# An antibody Fv against a Bacteroides gp53-like domain

The antibody covered a patch of strands and adjoining loops on a gp53-like domain-containing protein from Bacteroides. A phenylalanine and several tyrosines lay there among serines, threonines and asparagines, offering both nonpolar surface and hydrogen-bond partners.

Target: SSLGTKAAQIKEQNLGQNGYRKYEDGLLIQWGYMSPNSMNSTTGEQNVFLSTSFYNDTYTVITTVISSHTLPIVKEIVKKYTSYFITKSIQYGTIAGESYGWFAIDKWKL

Starting Fv: VH: QVQLKESGPGLVAPSQSLSITCTVSGFSLTRYAVHWVRQPPGKGLEWLGVIDNNGDTDYNSALMSRLSINRDNSKSQVFLKLNSLQTDDTAIYYCARFTFLRHKQEHYWGQGTLVTVSA VL: DIQMTQSPASLSASVGETVTITCRASENIFNYLAWYQHKQGKSPQLLVYNAKNLAEGVPSRFSGSGSGTQFSLKINSLQPEDFGSYYCQHYYHYPLTFGGGTKLEIK

Folding the sequences together gives this model.
């Protein structure tokens, strides 16, 4: 049923541009937007701080690049922590900065 | 409720080793990093190192040859060891949990324990 | 390693005055900077994070500014409870480092 299911209860949320939704059953989804303003120009790495912590570092992150170029840019996930993750920007082996969205999903509790 | 508490030897002779235990409660060491910070008398705060949720460590570069951090997750304890003590290692030693988030910070500090290195 | 140079090392001011403490990083740390207050006999207390954001419960007379390599903490209308030491700290990457500290004495 689309109505009244117990599994759909929201514990907490912020629906802004860099937001999240926690569900009472432990599911947590988060999303955000990053510009290259804080990207390290030597390594291409950028810290992306979460709005709220996941239970551990096993969450999945997907990035989507907003590119003004004809050549693709990849945002690699270098490492994940409970409260932030690190991306690395790559375009054909070179460092390139572009804005991107990201989405992450896992649990905030067991 | 998140709490951290340091337990150390108080007085230690030079050239010996210092061991301090941080006992934590209210959270699991497998989920949060624990940091060590000290403050020598009359001086500022000095970051010593960290053990992260995966057990990986990073250390103050000036001290890394003498310093190690270990943990026992089942006992909720983090251990600081500093070898080859000198009198300028006298300080209040703190353990702390620093959580850096986009729009808030969750920092918890122990009360600190004084260690005096004296002949 | 990133070195944090904090000034002044000590500062005396009267209740009601406005003071500014500065901190310079040896390399770009973007906005990954925190300010702490440390009173004798107590654990350090977070005042500001991300260079400009007040921590929960911190009075609005405190404000942080700056980015990159230059940062400031401003305390408007000093109160008697504001005496103590203040430290900047970066958290851009390990190792973390603190500034040398500023001892604020109120007269």
């Amino acid at each position: 049923s689309s109505l009244g299911t117990k599994a759909a209860q929201i514990k907490e949320q912020n629906l802004g541009q860099n937001g999240y939704r926690k569900y009472e059953d432990g599911l947590l989804i988060q999303w955000g937007y990053m510009s290259p303003n804080s990207m390290n120009s030597t390594t291409g790495e950028q810290n992306v701080f979460l709005s709220t912590s996941f239970y551990n570092d096993t969450y999945t992150v997907i990035t989507t690049v907003i590119s003004s170029h004809t050549l693709p840019i990849v945002k690699e996930i270098v490492k994940k922590y409970t409260s932030y993750f690190i991306t690395k920007s790559i375009q054909y082996g070179t460092i390139a900065g572009e804005s991107y969205g990201w989405f992450a999903i896992d649990k905030w509790k067991l | 409720q998140v709490q951290l508490k340091e337990s150390g030897p108080g007085l230690v002779a030079p050239s010996q080793s210092l061991s301090i235990t941080c006992t934590v409660s209210g959270f699991s060491l497998t989920r949060y990093a624990v940091h060590w910070v000290r403050q020598p008398p009359g001086k500022g705060l000095e970051w010593l190192g960290v053990i992260d949720n995966n057990g990986d460590t990073d250390y103050n570069s000036a001290l890394m040859s003498r310093l190690s951090i270990n943990r026992d997750n089942s006992k909720s304890q983090v251990f600081l060891k500093l070898n080859s003590l000198q009198t300028d290692d006298t300080a209040i030693y703190y353990c702390a949990r620093f959580t850096f988030l986009r729009h808030k910070q969750e920092h918890y500090w122990g009360q600190g324990t004084l260690v005096t290195v004296s002949a | 390693d990133i070195q944090m140079t904090q000034s002044p090392a000590s500062l005396s001011a009267s209740v009601g005055e406005t003071v500014t403490i500065t901190c310079r990083a040896s390399e770009n740390i973007f906005n990954y900077l925190a300010w702490y207050q440390h009173k004798q006999g107590k654990s350090p207390q977070l005042l500001v994070y991300n260079a400009k954001n007040l921590a929960e419960g911190v009075p609005s007379r405190f404000s942080g500014s700056g980015s990159g390599t230059q940062f400031s903490l401003k305390i408007n209308s000093l109160q008697p409870e504001d005496f103590g030491s203040y430290y900047c700290q970066h958290y851009y990457h390990y190792p973390l480092t603190f500034g040398g500290g500023t001892k604020l004495e109120i007269k």

All structures and effects on binding here came from computational prediction, not laboratory measurement. Residues are numbered sequentially along each chain, not by an antibody scheme. Each round started from the parent sequence, meaning the best design up to that point.

## Round 1: heavy-chain F100→M and E106→D

Both substitutions fell in CDR-H3, where F100 rested against target F49 and hydrogen-bonded through its backbone to target S83, while E106 had no steady contact. The pair left the Fv a much weaker predicted binder and was dropped. The variant could not be placed reliably on the target. A flexible methionine may have covered F49 poorly, but its effect could not be separated from the aspartate's.

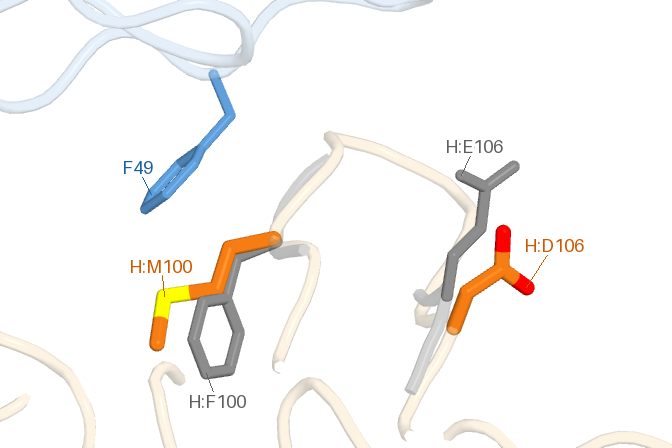
Heavy-chain F100→M and E106→D with target F49, showing old side chains in gray, new ones in orange and the target in blue. Throughout, dashed lines are the polar contacts of just the one model drawn; the text goes by what most predictions agree on, which may be fewer bonds.

## Round 2: heavy-chain L101→N and light-chain Y92→E

L101, in CDR-H3, nestled against target L50, T52 and S83. Y92, in CDR-L3, hydrogen-bonded to target N40 and, through its backbone, to N47. The change badly hurt modelled binding, and the parent sequence stayed. No dependable complex emerged. Both substitutions traded nonpolar surface for groups that are costly to strip of water, so either could have been responsible.

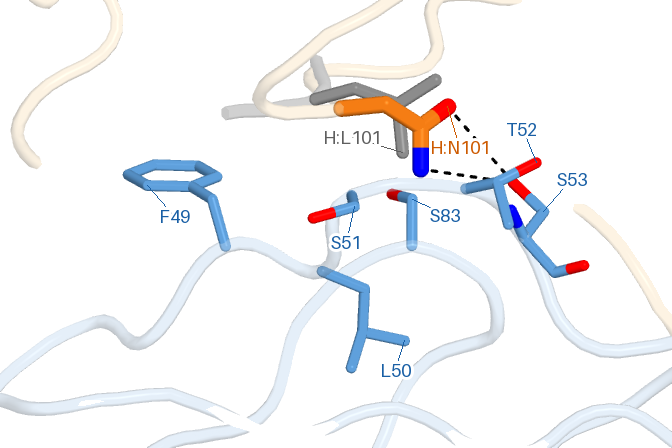
Heavy-chain L101→N beside target F49 through S53 and S83.

## Round 3: heavy-chain F100→I

The CDR-H3 phenylalanine lying on target F49 was now replaced alone. Compared with the parent sequence, the variant showed a loss of predicted affinity and was set aside. Its position on the target was uncertain. Hydrophobicity alone was apparently insufficient here, and isoleucine's branching next to the backbone may have suited the loop poorly.

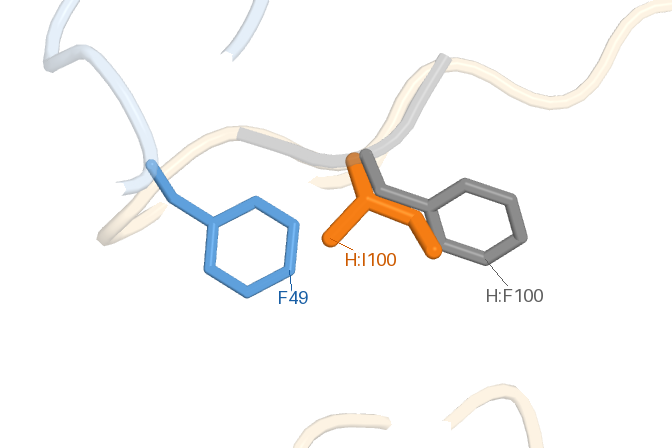
Heavy-chain F100→I next to target F49.

## Round 4: heavy-chain L101→G and light-chain Y32→L

L101 touched target L50, T52 and S83, while Y32, in CDR-L1, leaned on target F49. These substitutions made the Fv a far weaker binder in the model, and neither was kept. There was no trustworthy geometry to inspect. Glycine would remove the leucine's packing and loosen CDR-H3, a plausible cause, though the light-chain change may also have contributed.

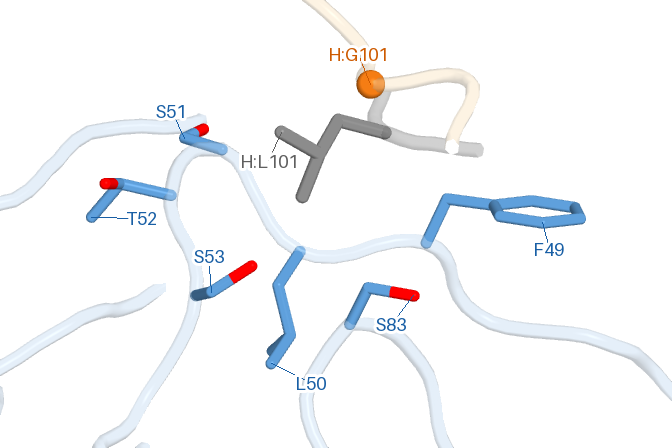
Heavy-chain L101→G superposed on the parent complex, with target F49 through S53 and S83.

## Round 5: light-chain F30→L

F30, in CDR-L1, lay against the target loop at N37 and S38. The F30→L change severely hurt predicted binding and was discarded. The model settled on no convincing arrangement. Since leucine is also nonpolar, the loss suggested that the reach or flat face of the ring mattered against this loop.

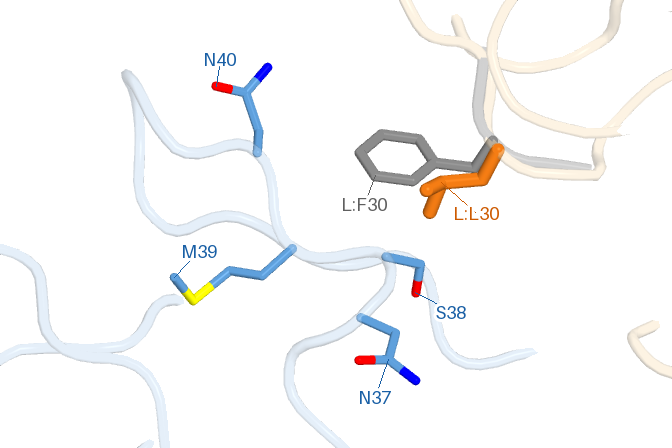
Light-chain F30→L superposed on the parent complex, with target N37, S38, M39 and N40.

## Round 6: light-chain Y32→I

This substitution replaced the CDR-L1 tyrosine that leaned on target F49. Relative to the parent sequence, the variant gained computed affinity, and I32 was carried forward.

The isoleucine kept the contact with F49 and also reached target N47. Light-chain Y92 now packed against N47 too, light-chain F30 met target M39, and heavy-chain R31 gained a hydrogen bond to the backbone of target W108. With changes on both chains, the compact side chain had probably let the whole Fv seat more closely.

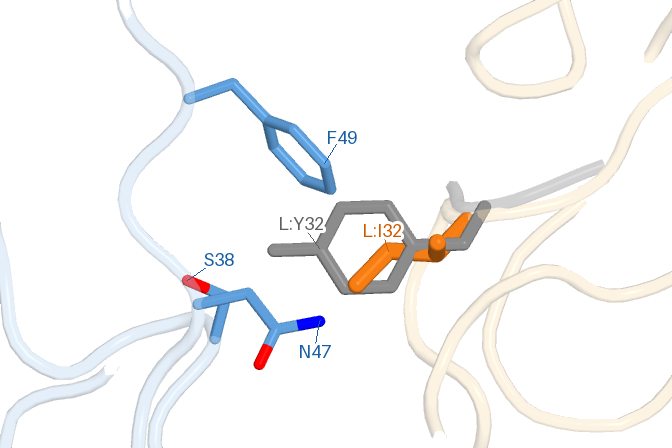
Light-chain Y32→I among target S38, N47 and F49.

## Round 7: heavy-chain S28→F

S28, in CDR-H1, had no lasting contact with the target. S28→F left the Fv about as good a predicted binder, and the parent sequence was retained. The phenylalanine found no steady partner either, presumably because it lay too far from the surface.

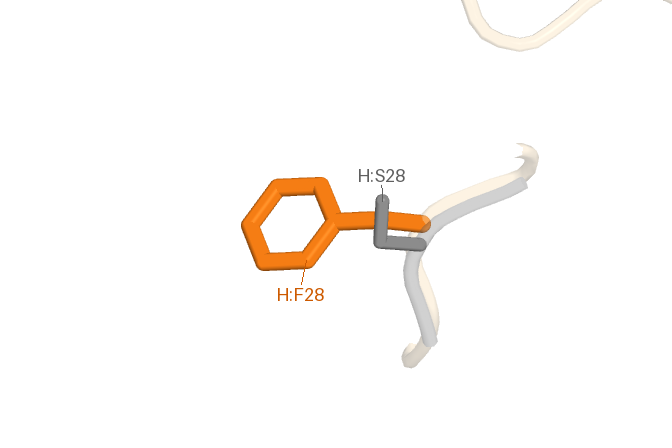
Heavy-chain S28→F, with no target residue near enough to draw.

## Round 8: heavy-chain N53→T and L101→G

N53, in CDR-H2, only grazed target N56, D57 and T82, whereas L101 sat against target L50, T52 and S83. The double change sharply reduced modelled binding and was not kept. The complex was too uncertain to interpret. Glycine at 101 had now fared badly with different companions, which pointed toward the missing leucine without isolating it.

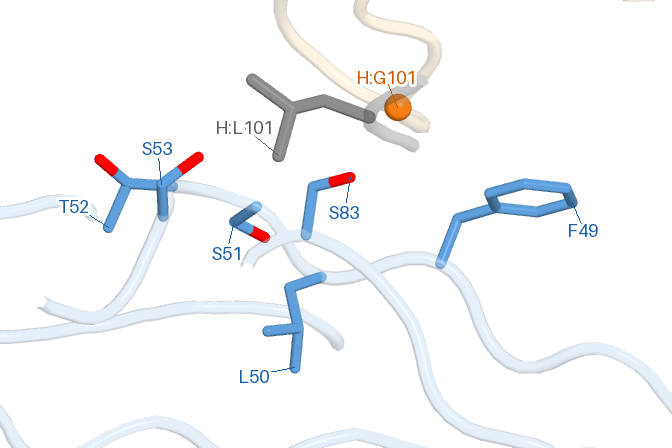
Heavy-chain L101→G overlaid on the parent complex, near target F49 through S53 and S83.

## Round 9: heavy-chain R31→Y and light-chain F30→Y

R31, in CDR-H1, lay along target Y55 and hydrogen-bonded to the backbones of Y55 and W108, while its own backbone bonded to target T82. F30 covered target N37 through N40. Against the parent sequence, this variant showed a large loss of predicted affinity and was rejected. No reliable placement was found. Tyrosine probably could not reproduce the arginine's hydrogen bonds, and the added hydroxyl at light-chain 30 may have crowded the target loop.

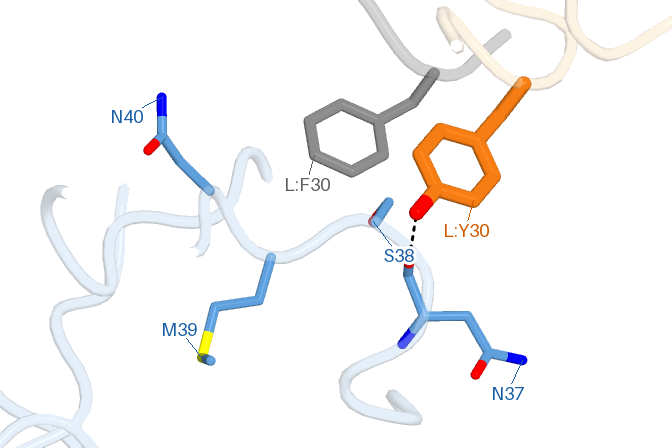
Light-chain F30→Y beside target N37, S38, M39 and N40.

## Round 10: heavy-chain R31→F and D52→E

R31 engaged target Y55, T82 and W108, while D52, in CDR-H2, merely brushed target K79 and Y81. The substitutions left a weaker computed binder, so the parent sequence stood.

F31 kept the Y55 packing and the backbone bond to T82, but lost the bonds to Y55 and W108. E52 packed against Y81 and hydrogen-bonded to target Y84. Meanwhile, light-chain F30 left target M39, and light-chain Y92 lost its bond to target N40 and its packing on N47. These losses apparently outweighed the glutamate's new contacts.

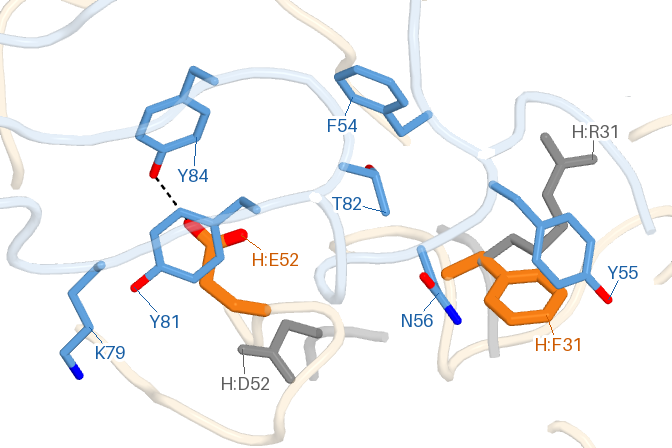
Heavy-chain R31→F and D52→E with target Y55, K79, Y81, T82 and Y84.

## Round 11: heavy-chain R31→Q and F100→P

Again R31 began against target Y55, T82 and W108, and F100 against target F49 and S83. The change greatly helped predicted binding, and both substitutions entered the parent sequence.

Q31 gave up W108 but preserved the packing and hydrogen bonds at Y55 and T82. P100 retained F49 and the backbone bond to S83, and added packing against target Y84. Nearby, heavy-chain Y32 settled onto target S53 and T82, and heavy-chain N53 bonded to target D57. Proline may have stiffened CDR-H3 in a suitable shape, as methionine and isoleucine would not, while glutamine offered a flexible hydrogen-bonding arm that the aromatics lacked. Neither was tested alone, so the credit belonged to the pair.

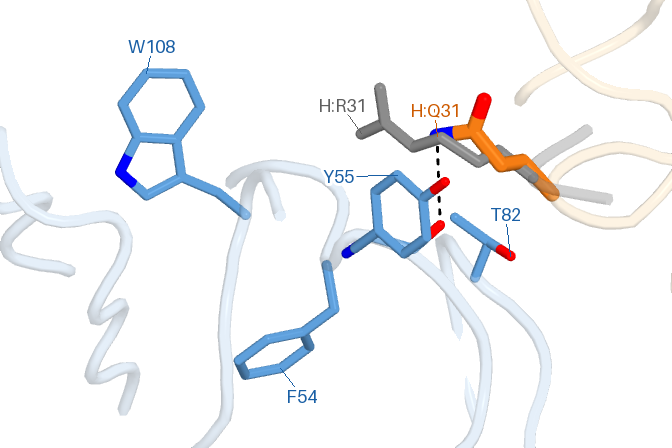
Heavy-chain R31→Q with target F54, Y55, T82 and W108.

## Round 12: heavy-chain L101→Y

Here the leucine on target L50, T52 and S83 was changed by itself. In comparison with the parent sequence, expected affinity fell steeply, and leucine stayed.

The tyrosine touched target T52, S53 and S83 and hydrogen-bonded to S53, but lost L50. Heavy-chain Q31 and N53 lost their bonds to target Y55 and D57, respectively, and heavy-chain Y32 came off target T82. The ring was probably too large for this site and displaced the neighbouring loops.

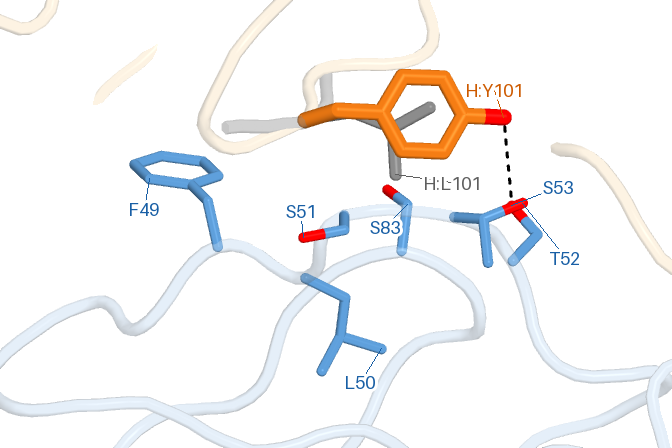
Heavy-chain L101→Y against target F49 through S53 and S83.

## Round 13: heavy-chain Y32→H and D52→E

This Y32, in CDR-H1, rested on target S53 and T82, while D52 skimmed target K79 and Y81. The pair made the Fv a weaker predicted binder and was dropped.

H32 scarcely reached T82, and E52 packed against Y81. Hydrogen bonds vanished between heavy-chain Q31 and target Y55, and from heavy-chain N53 and N54 to target D57. The smaller ring may have given less support, or the longer glutamate may have shifted CDR-H2.

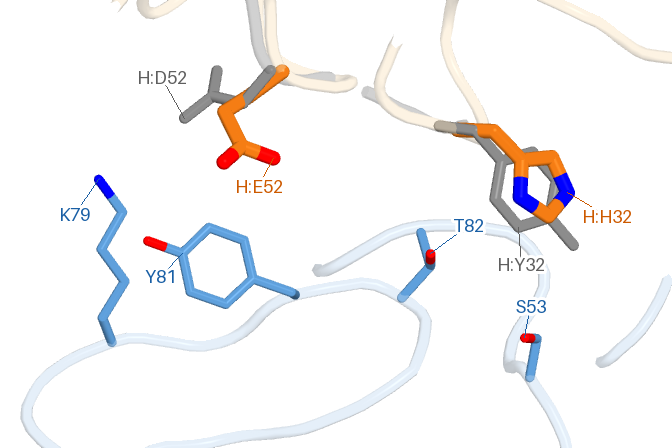
Heavy-chain Y32→H and D52→E with target S53, K79, Y81 and T82.

## Round 14: light-chain F30→N and Y91→I

F30 covered target N37, S38 and M39, and Y91, in CDR-L3, pressed on target F49. The change hurt computed binding greatly, leaving the parent sequence in place.

N30 held only S38, and I91 made no persistent contact. Light-chain Y92 and heavy-chain N53 lost their bonds to target N40 and D57, respectively, and heavy-chain Y32 left target T82. Removing both rings likely loosened the light chain's footing enough to disturb the heavy chain.

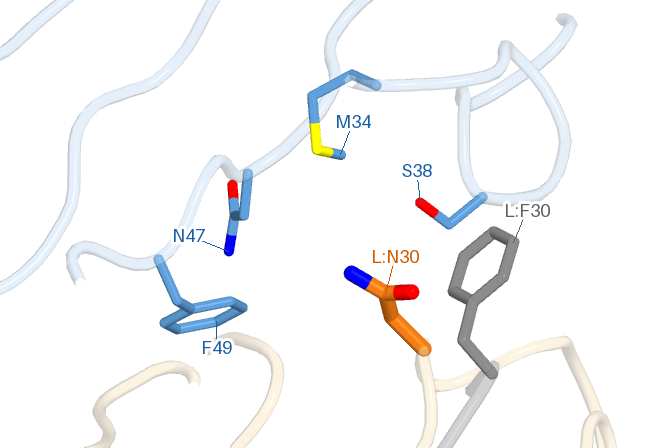
Light-chain F30→N with target M34, S38, N47 and F49, the parent Fv superposed on the variant complex.

## Round 15: heavy-chain Q105→F and light-chain Y94→F

Q105, in CDR-H3, had no stable target contact, and Y94, in CDR-L3, only just reached target Y81. Compared with the parent sequence, the variant showed a gain in predicted affinity, and both substitutions were kept.

F105 still had no steady partner, and F94 still only grazed Y81. Heavy-chain Y32 even lost target S53, and light-chain F30 lost target N37. The contacts did not explain the gain.

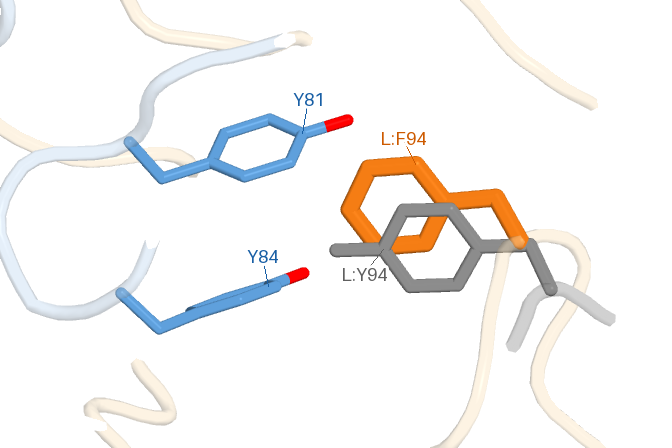
Light-chain Y94→F near target Y81 and Y84.

## The resulting design

The best design came from round 15 and was predicted to bind far better than the start. It carried heavy-chain R31→Q, F100→P and Q105→F, with light-chain Y32→I and Y94→F.

Final Fv: VH: QVQLKESGPGLVAPSQSLSITCTVSGFSLTQYAVHWVRQPPGKGLEWLGVIDNNGDTDYNSALMSRLSINRDNSKSQVFLKLNSLQTDDTAIYYCARFTPLRHKFEHYWGQGTLVTVSA VL: DIQMTQSPASLSASVGETVTITCRASENIFNILAWYQHKQGKSPQLLVYNAKNLAEGVPSRFSGSGSGTQFSLKINSLQPEDFGSYYCQHYYHFPLTFGGGTKLEIK

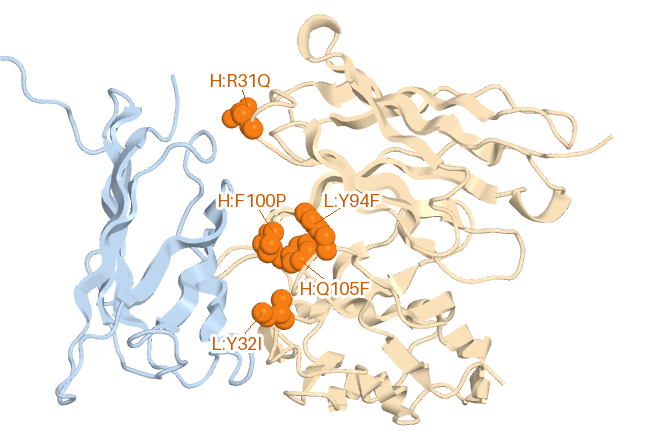
The final complex, with the target pale blue, the Fv pale orange and side chains that differ from the start as orange spheres.

## What this target wants from a binder

The predictions favored surrounding target F49 with close-fitting side chains: heavy-chain P100 and R102, a compact aliphatic light-chain I32, and aromatic light-chain Y91. They also favored leucine at heavy-chain 101 against target L50, T52 and S83, and phenylalanine at light-chain 30 against target S38 and M39. Every variant altering either of these two positions fared far worse.

Around that core, the favored design made hydrogen bonds from heavy-chain Q31 to target Y55 and T82, heavy-chain N53 and N54 to target D57, light-chain Y92 to target N40 and N47, and the CDR-H3 backbone to target L50 and S83.

Single substitutions argued against tyrosine at heavy-chain 101, isoleucine at heavy-chain 100 and leucine at light-chain 30. Aromatics at heavy-chain 31 and glutamate at heavy-chain 52 looked unfavorable too, though they were tested only in pairs. The predictions generally favored preserving the hydrogen bonds spread across both chains over adding a local contact at their expense.